The target is hypoxanthine phosphoribosyltransferase, an enzyme of purine salvage. The site combines an exposed helix face with neighbouring loops, and a 66-residue minibinder meets it mainly through its first and third helices.

Target sequence: MADVAAVAREIVLPAPASTGHVAGTSVGGERLYALEAPDEVLFSAEAIQQQVRALAATLSADYADLRPILVGILRGSVAFMADLIRAISVPIEVDWLAISSYTGQSSSGVVRLLKDLDSDITERHLILIEDIVDTGLTINYVMRLLEARQPASLKLCALLNKPARRIADRPIDYVGFDVPDVFVVGYGLDYEQRYRNLPYVAALDPARLPS

Starting binder sequence: SEFSKLRIEIIKEMYSLVIKLLEREGDEKTKKRLEKAYKEFIENPYDEKLVEKINEIFAEIFNKYN

The target offers nonpolar surface at Val110, Leu137, Tyr141 and Ile167, and positive charge at Arg144 and Arg165. Each step makes substitutions in the template, the best binder so far, and is compared with it. All structures and binding effects here are computed, not measured, and may be mistaken.

## Step 1

Is binding preserved, improved, or reduced following Glu13→Lys/Leu17→Glu/Glu25→Ala?

Reduced, the prediction says, so the template stays. Binder Glu13 forms a salt bridge with target Arg144 and a hydrogen bond to Asn140; lysine loses both and brings like charges together. The new Glu17 takes over those partners but gives up target Ile167, while Ala25 drops the bridge to target Arg165. Repulsion and lost packing are plausible causes, though neither is isolated.

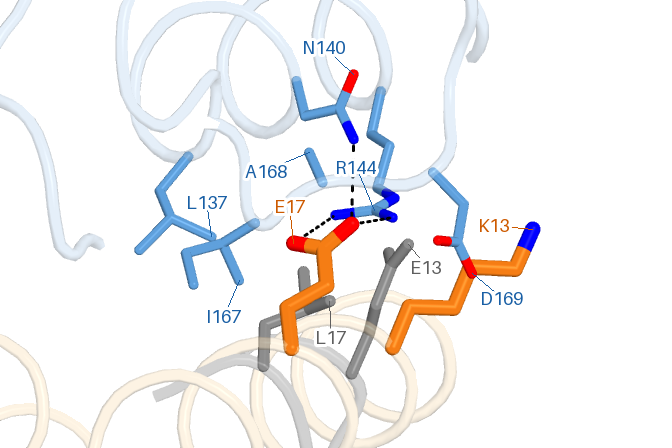
Leu17→Glu and Glu13→Lys near target Asn140, Arg144 and Ile167, with old side chains gray, new ones orange and target residues blue. Dashes in these pictures mark polar contacts in a single prediction; some don't hold up in repeat predictions, and the text doesn't count them.

## Step 2

How does Glu25→Leu/Glu48→Ala/Phe58→Tyr rate as a modification?

Beneficial, by prediction, and it becomes the template. Leu25 loses the bridge to target Arg165, Ala48 loses a faint contact with target Ser107, and Tyr58 rests on target Val110 as phenylalanine does. Elsewhere, binder Leu6, Lys20 and Arg24 gain contacts with target Ala148, Ile167 and the Arg166 backbone, respectively. The benefit may come from this resettling of the first helix.

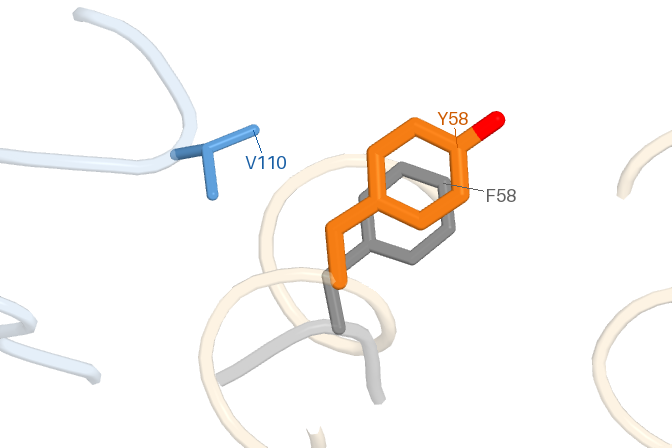
Phe58→Tyr beside target Val110.

## Step 3

Is Leu25→Glu/Tyr58→Phe/Phe62→Leu worth making?

Probably, yes: a gain in binding is predicted, and all three carry forward. Two restore starting residues, renewing the bridge to target Arg165 and keeping the contact with Val110. On the binder's third helix, Leu62 holds target Leu137 but no longer reaches Val110. A smaller side chain may fit better there, but it is not tested alone.

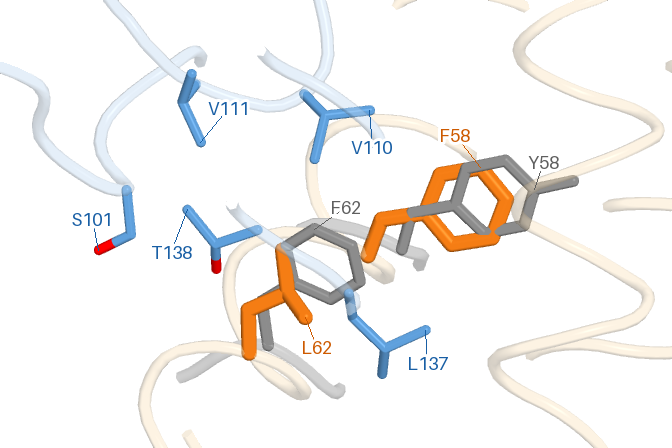
Phe62→Leu and Tyr58→Phe near target Val110 and Leu137.

## Step 4

What is the effect of Ile10→Met on binding?

Favourable: predicted binding improves, and Met10 joins the template. Isoleucine at this first-helix position lies against target Tyr141 and Arg144. Methionine keeps both and extends to Leu145, suggesting that its longer, unbranched chain follows the target helix more closely. Binder Ala59 also gains contact with target Tyr102.

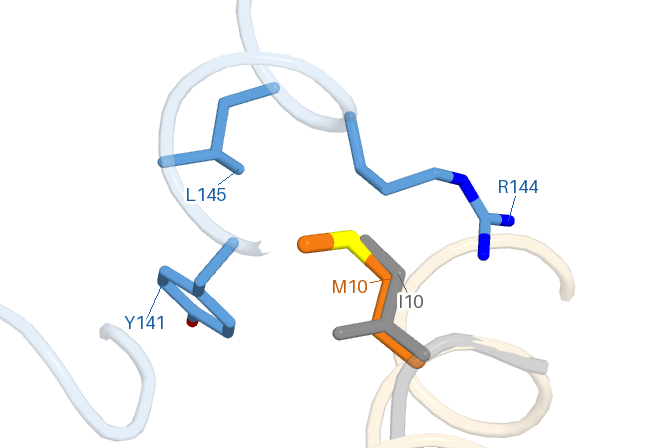
Ile10→Met with target Tyr141, Arg144 and Leu145.

## Step 5

Does Glu9→Gln/Leu17→Tyr/Asn63→Leu preserve, improve, or reduce binding?

Binding is predicted to be preserved, and the template stands. Tyr17 retains leucine's contacts with target Leu137, Ile167 and Ala168 and adds a hydrogen bond to the Asp169 backbone. Binder position 9 has no lasting contact either way, and position 63 only grazes the target. An added hydrogen bond need not bring a net gain.

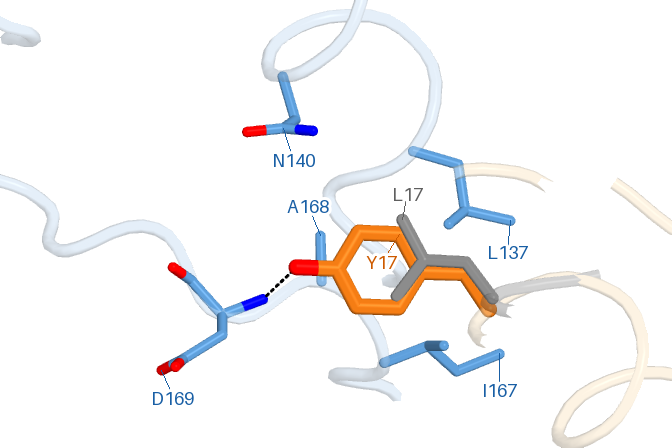
Leu17→Tyr among target Leu137, Ile167, Ala168 and Asp169.

## Step 6

How should Leu21→Phe be rated?

Harmful to predicted binding, so leucine stays. This first-helix residue leans on target Ile167, and the ring reaches Thr135 as well. Across the interface, binder Asn55 loses target Val110. The extra bulk may shift how the binder sits, although the contacts do not establish the cause.

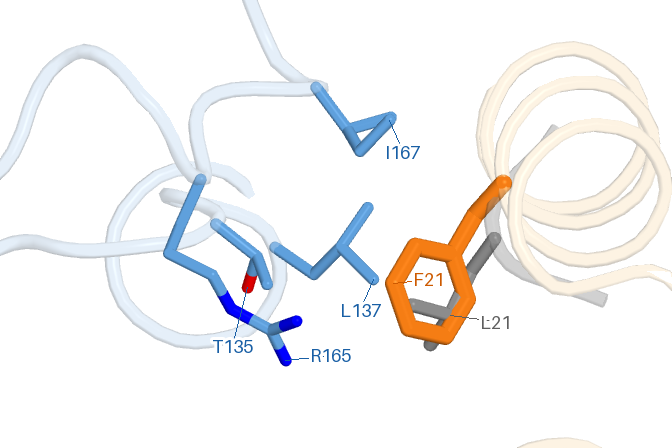
Leu21→Phe near target Thr135 and Ile167.

## Step 7

Would Leu17→Lys be worthwhile?

Probably not; binding is predicted to fall, and Leu17 is retained. Lysine touches the same target residues, Leu137, Ile167 and Ala168. Since tyrosine appears tolerated here, the likely cost is placing a charge, which prefers water, against a nonpolar patch.

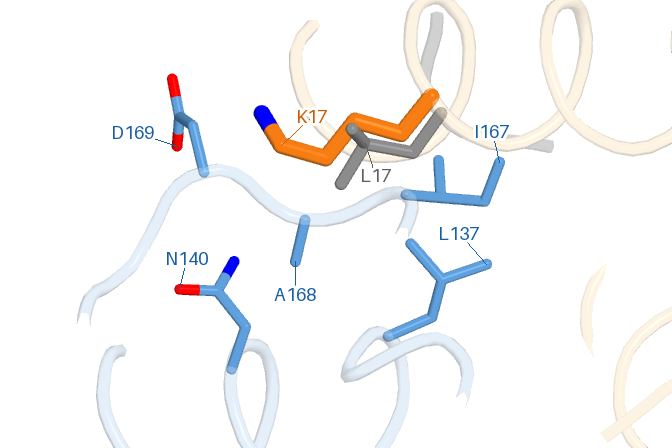
Leu17→Lys among target Leu137, Ile167 and Ala168.

## Step 8

How does Arg24→Lys affect binding?

Neutrally: modelled binding is unaltered, and so is the template. Binder Arg24 donates a hydrogen bond to the backbone of target Arg165 while sitting near its positive charge. Lysine bonds to the backbone of target Ala164 instead, apparently an even exchange.

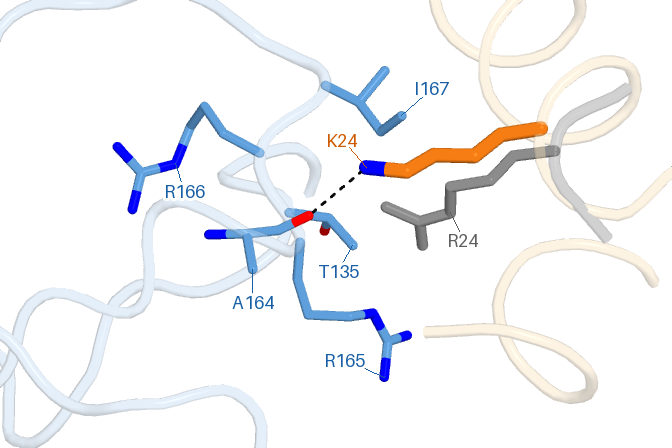
Arg24→Lys beside target Ala164 and Arg165.

## Step 9

Is binding preserved, improved, or reduced after Ser1→Glu/Glu2→Lys/Asn55→Leu?

Reduced, as computed, and none is kept. Binder positions 1 and 2 make no stable contact before or after. Asn55, on the third helix, lies against target Gly109 and Val110, whereas leucine here meets only Gly109. Location makes position 55 the main suspect, without isolating it.

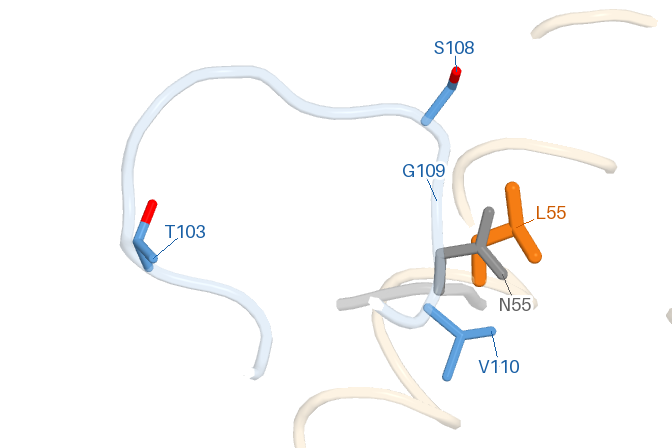
Asn55→Leu near target Gly109 and Val110.

## Step 10

How does Asn55→Leu rate on its own?

Very harmful, the prediction indicates, so Asn55 remains. This time leucine keeps both target Gly109 and Val110, so lost contacts do not explain the drop, nor why it exceeds that of the previous step. A small polar amide may suit the backbone of this target loop better than a branched hydrocarbon does.

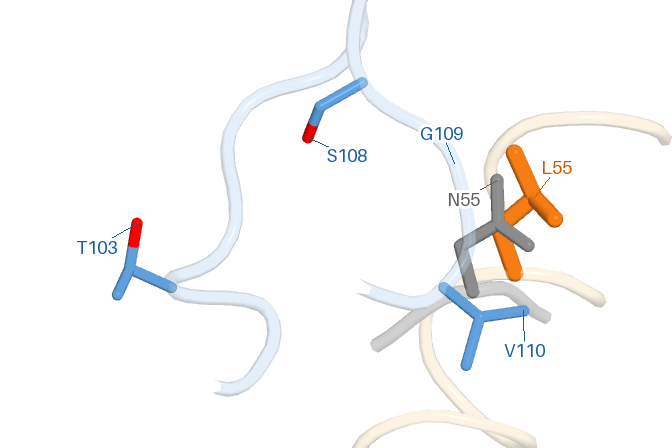
Asn55→Leu with target Thr103, Ser108, Gly109 and Val110.

## Step 11

Is Leu6→Arg/Met10→Phe/Val51→Met worth it?

Probably not; a steep fall in binding is predicted, and the template holds. Arg6 loses leucine's light touch on target Ala148. Phe10 keeps target Tyr141 and Arg144 but misses Leu145, and binder position 51 stays off the interface. A rigid ring may fit poorly, or the added charge may be unwelcome, but the effects cannot be separated.

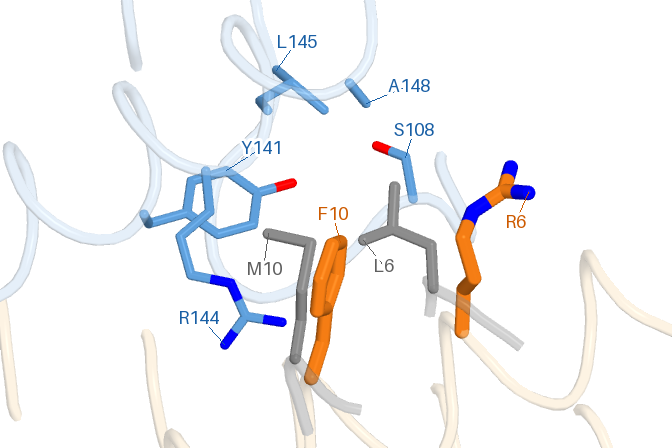
Met10→Phe and Leu6→Arg along target Tyr141, Arg144, Leu145 and Ala148.

## Step 12

What does Glu25→Ser do to binding?

Essentially nothing, by prediction, and Glu25 stays. Serine loses the salt bridge to target Arg165, while binder Glu13 and Arg24 gain hydrogen bonds and Leu62 and Asn66 shed contacts. The bridge seems dispensable, perhaps because water competes for both charges.

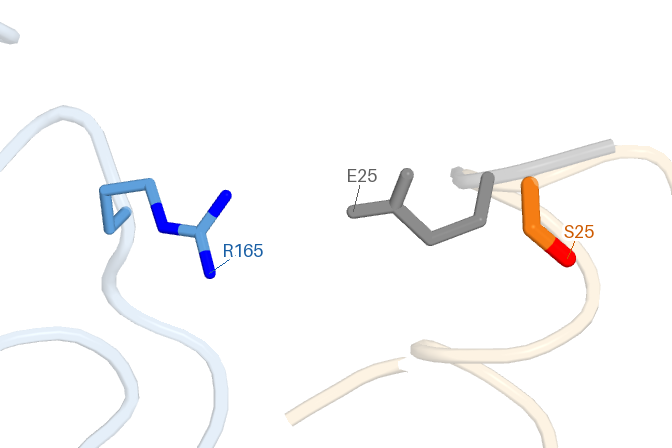
Glu25→Ser opposite target Arg165.

## Step 13

Does Asn63→His leave binding preserved, improved, or reduced?

Preserved, in the model, with no change of template. Asparagine at this third-helix position skims target Ser101, whereas histidine settles against Tyr102. Binder Asn55 meanwhile loses target Val110, so the changes may offset each other, or position 63 may simply matter little.

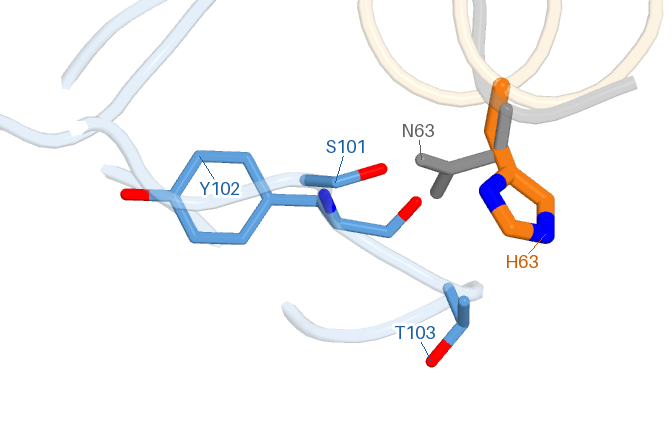
Asn63→His beside target Ser101, Tyr102 and Thr103.

## Step 14

What rating does Leu6→Glu/Arg24→Lys/Asn55→Gln earn?

Strongly harmful to predicted binding, and it is set aside. Glu6 still brushes target Ala148, and Lys24 repeats the switch to target Ala164 that is neutral alone. Gln55 keeps target Gly109 but loses Val110. Given step 10, position 55 may need asparagine's size as well as its polarity, though the charge at position 6 could contribute.

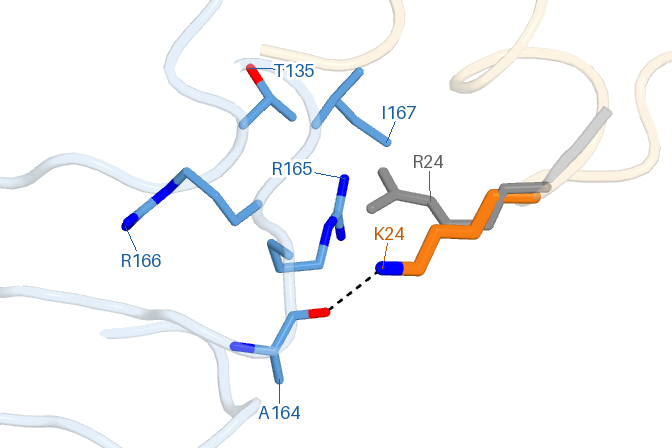
Arg24→Lys near target Ala164, Arg165 and Arg166.

## Step 15

Is there reason to make Ile57→Leu?

Not for binding; no change is expected, and Ile57 stays. Neither side chain at this third-helix position engages the target, and exchanging similar hydrocarbons probably disturbs the binder little.

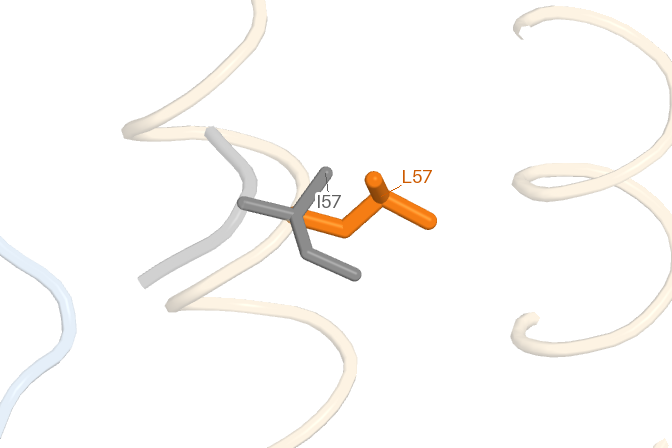
Ile57→Leu, with no target residue near enough to draw.

## Step 16

What effect does Tyr46→Gly/Ala48→Pro/Ile54→Phe have?

An unfavourable one: predicted binding suffers, and the template is kept. None of the old residues holds the target, and of the new ones only Pro48 grazes it, at Ser106. Binder Asn55 trades target Val110 for Tyr102 and a hydrogen bond to the Gly109 backbone. A looser loop, a proline or a bulkier side chain could each reposition the binder's third helix.

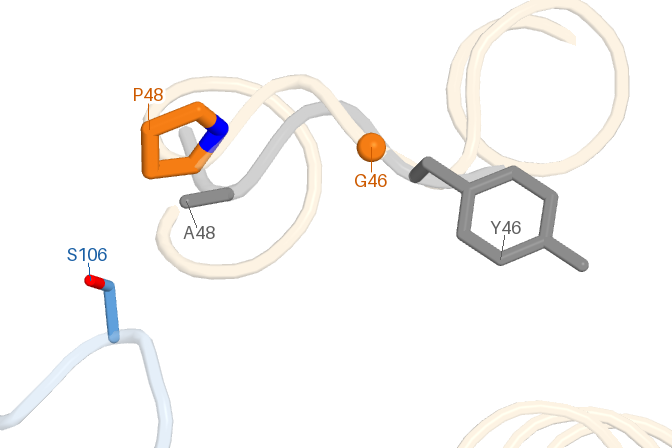
Ala48→Pro and Tyr46→Gly with target Ser106, the old binder overlaid on the new pose.

## Step 17

Following Glu9→Asp, is binding preserved, improved, or reduced?

Preserved, according to the prediction, so Glu9 remains. Glutamate here has no lasting partner in the template, and aspartate only just reaches target Arg144. The position seems too peripheral for the shortening to matter.

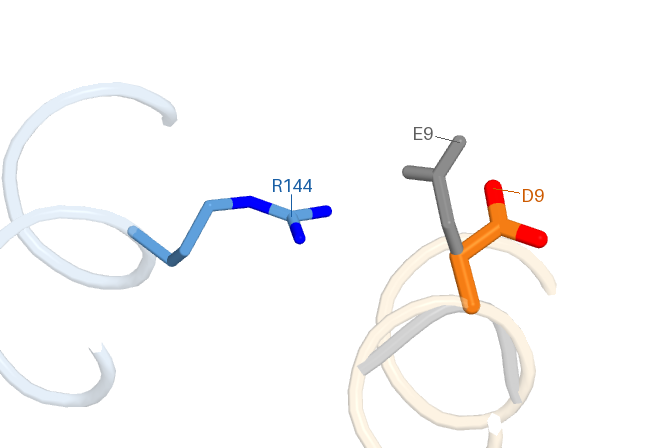
Glu9→Asp near target Arg144.

## What the target favours

The best variant is the template from step 4, predicted to bind far better than the start, with a confidently modelled interface. Its net substitutions are Ile10→Met/Glu48→Ala/Phe62→Leu, of which only the first is tested alone.

Final binder sequence: SEFSKLRIEMIKEMYSLVIKLLEREGDEKTKKRLEKAYKEFIENPYDAKLVEKINEIFAEILNKYN

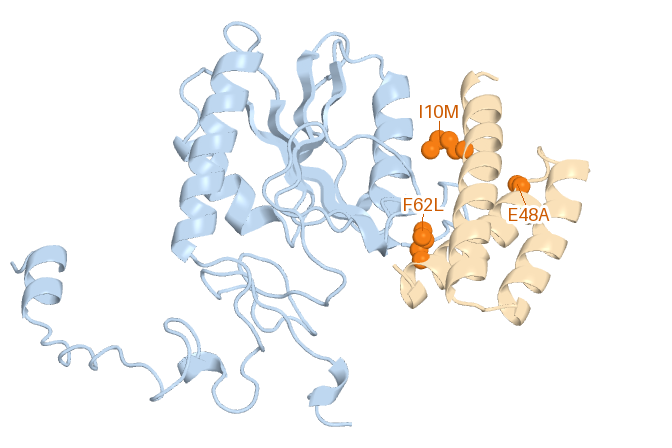
The final complex, with the target pale blue, the binder pale orange, and binder Met10, Ala48 and Leu62 as orange spheres.

On the binder's first helix, the predictions favour a nonpolar stripe: flexible Met10 against target Tyr141 and Leu145, Met14 against Tyr141, an uncharged residue such as Leu17 over target Leu137, Ile167 and Ala168, and leucine at 21. Acidic Glu13 complements target Arg144, while the bridge from binder position 25 appears optional and position 24 accepts arginine or lysine.

On the third helix, they favour Asn55 at the target's Gly109–Val110 loop. The best variant also sets Phe58 on target Val110, Ala59 on Tyr102 and Leu62 on Leu137, with its terminal Asn66 hydrogen bonding to target Thr135 and Thr138.

The predictions argue most directly against leucine at binder position 55, lysine at 17 and phenylalanine at 21. Combined substitutions also suggest caution with glutamine at 55, lysine at 13, phenylalanine at 10, charge at 6, and glycine or proline near the start of the third helix.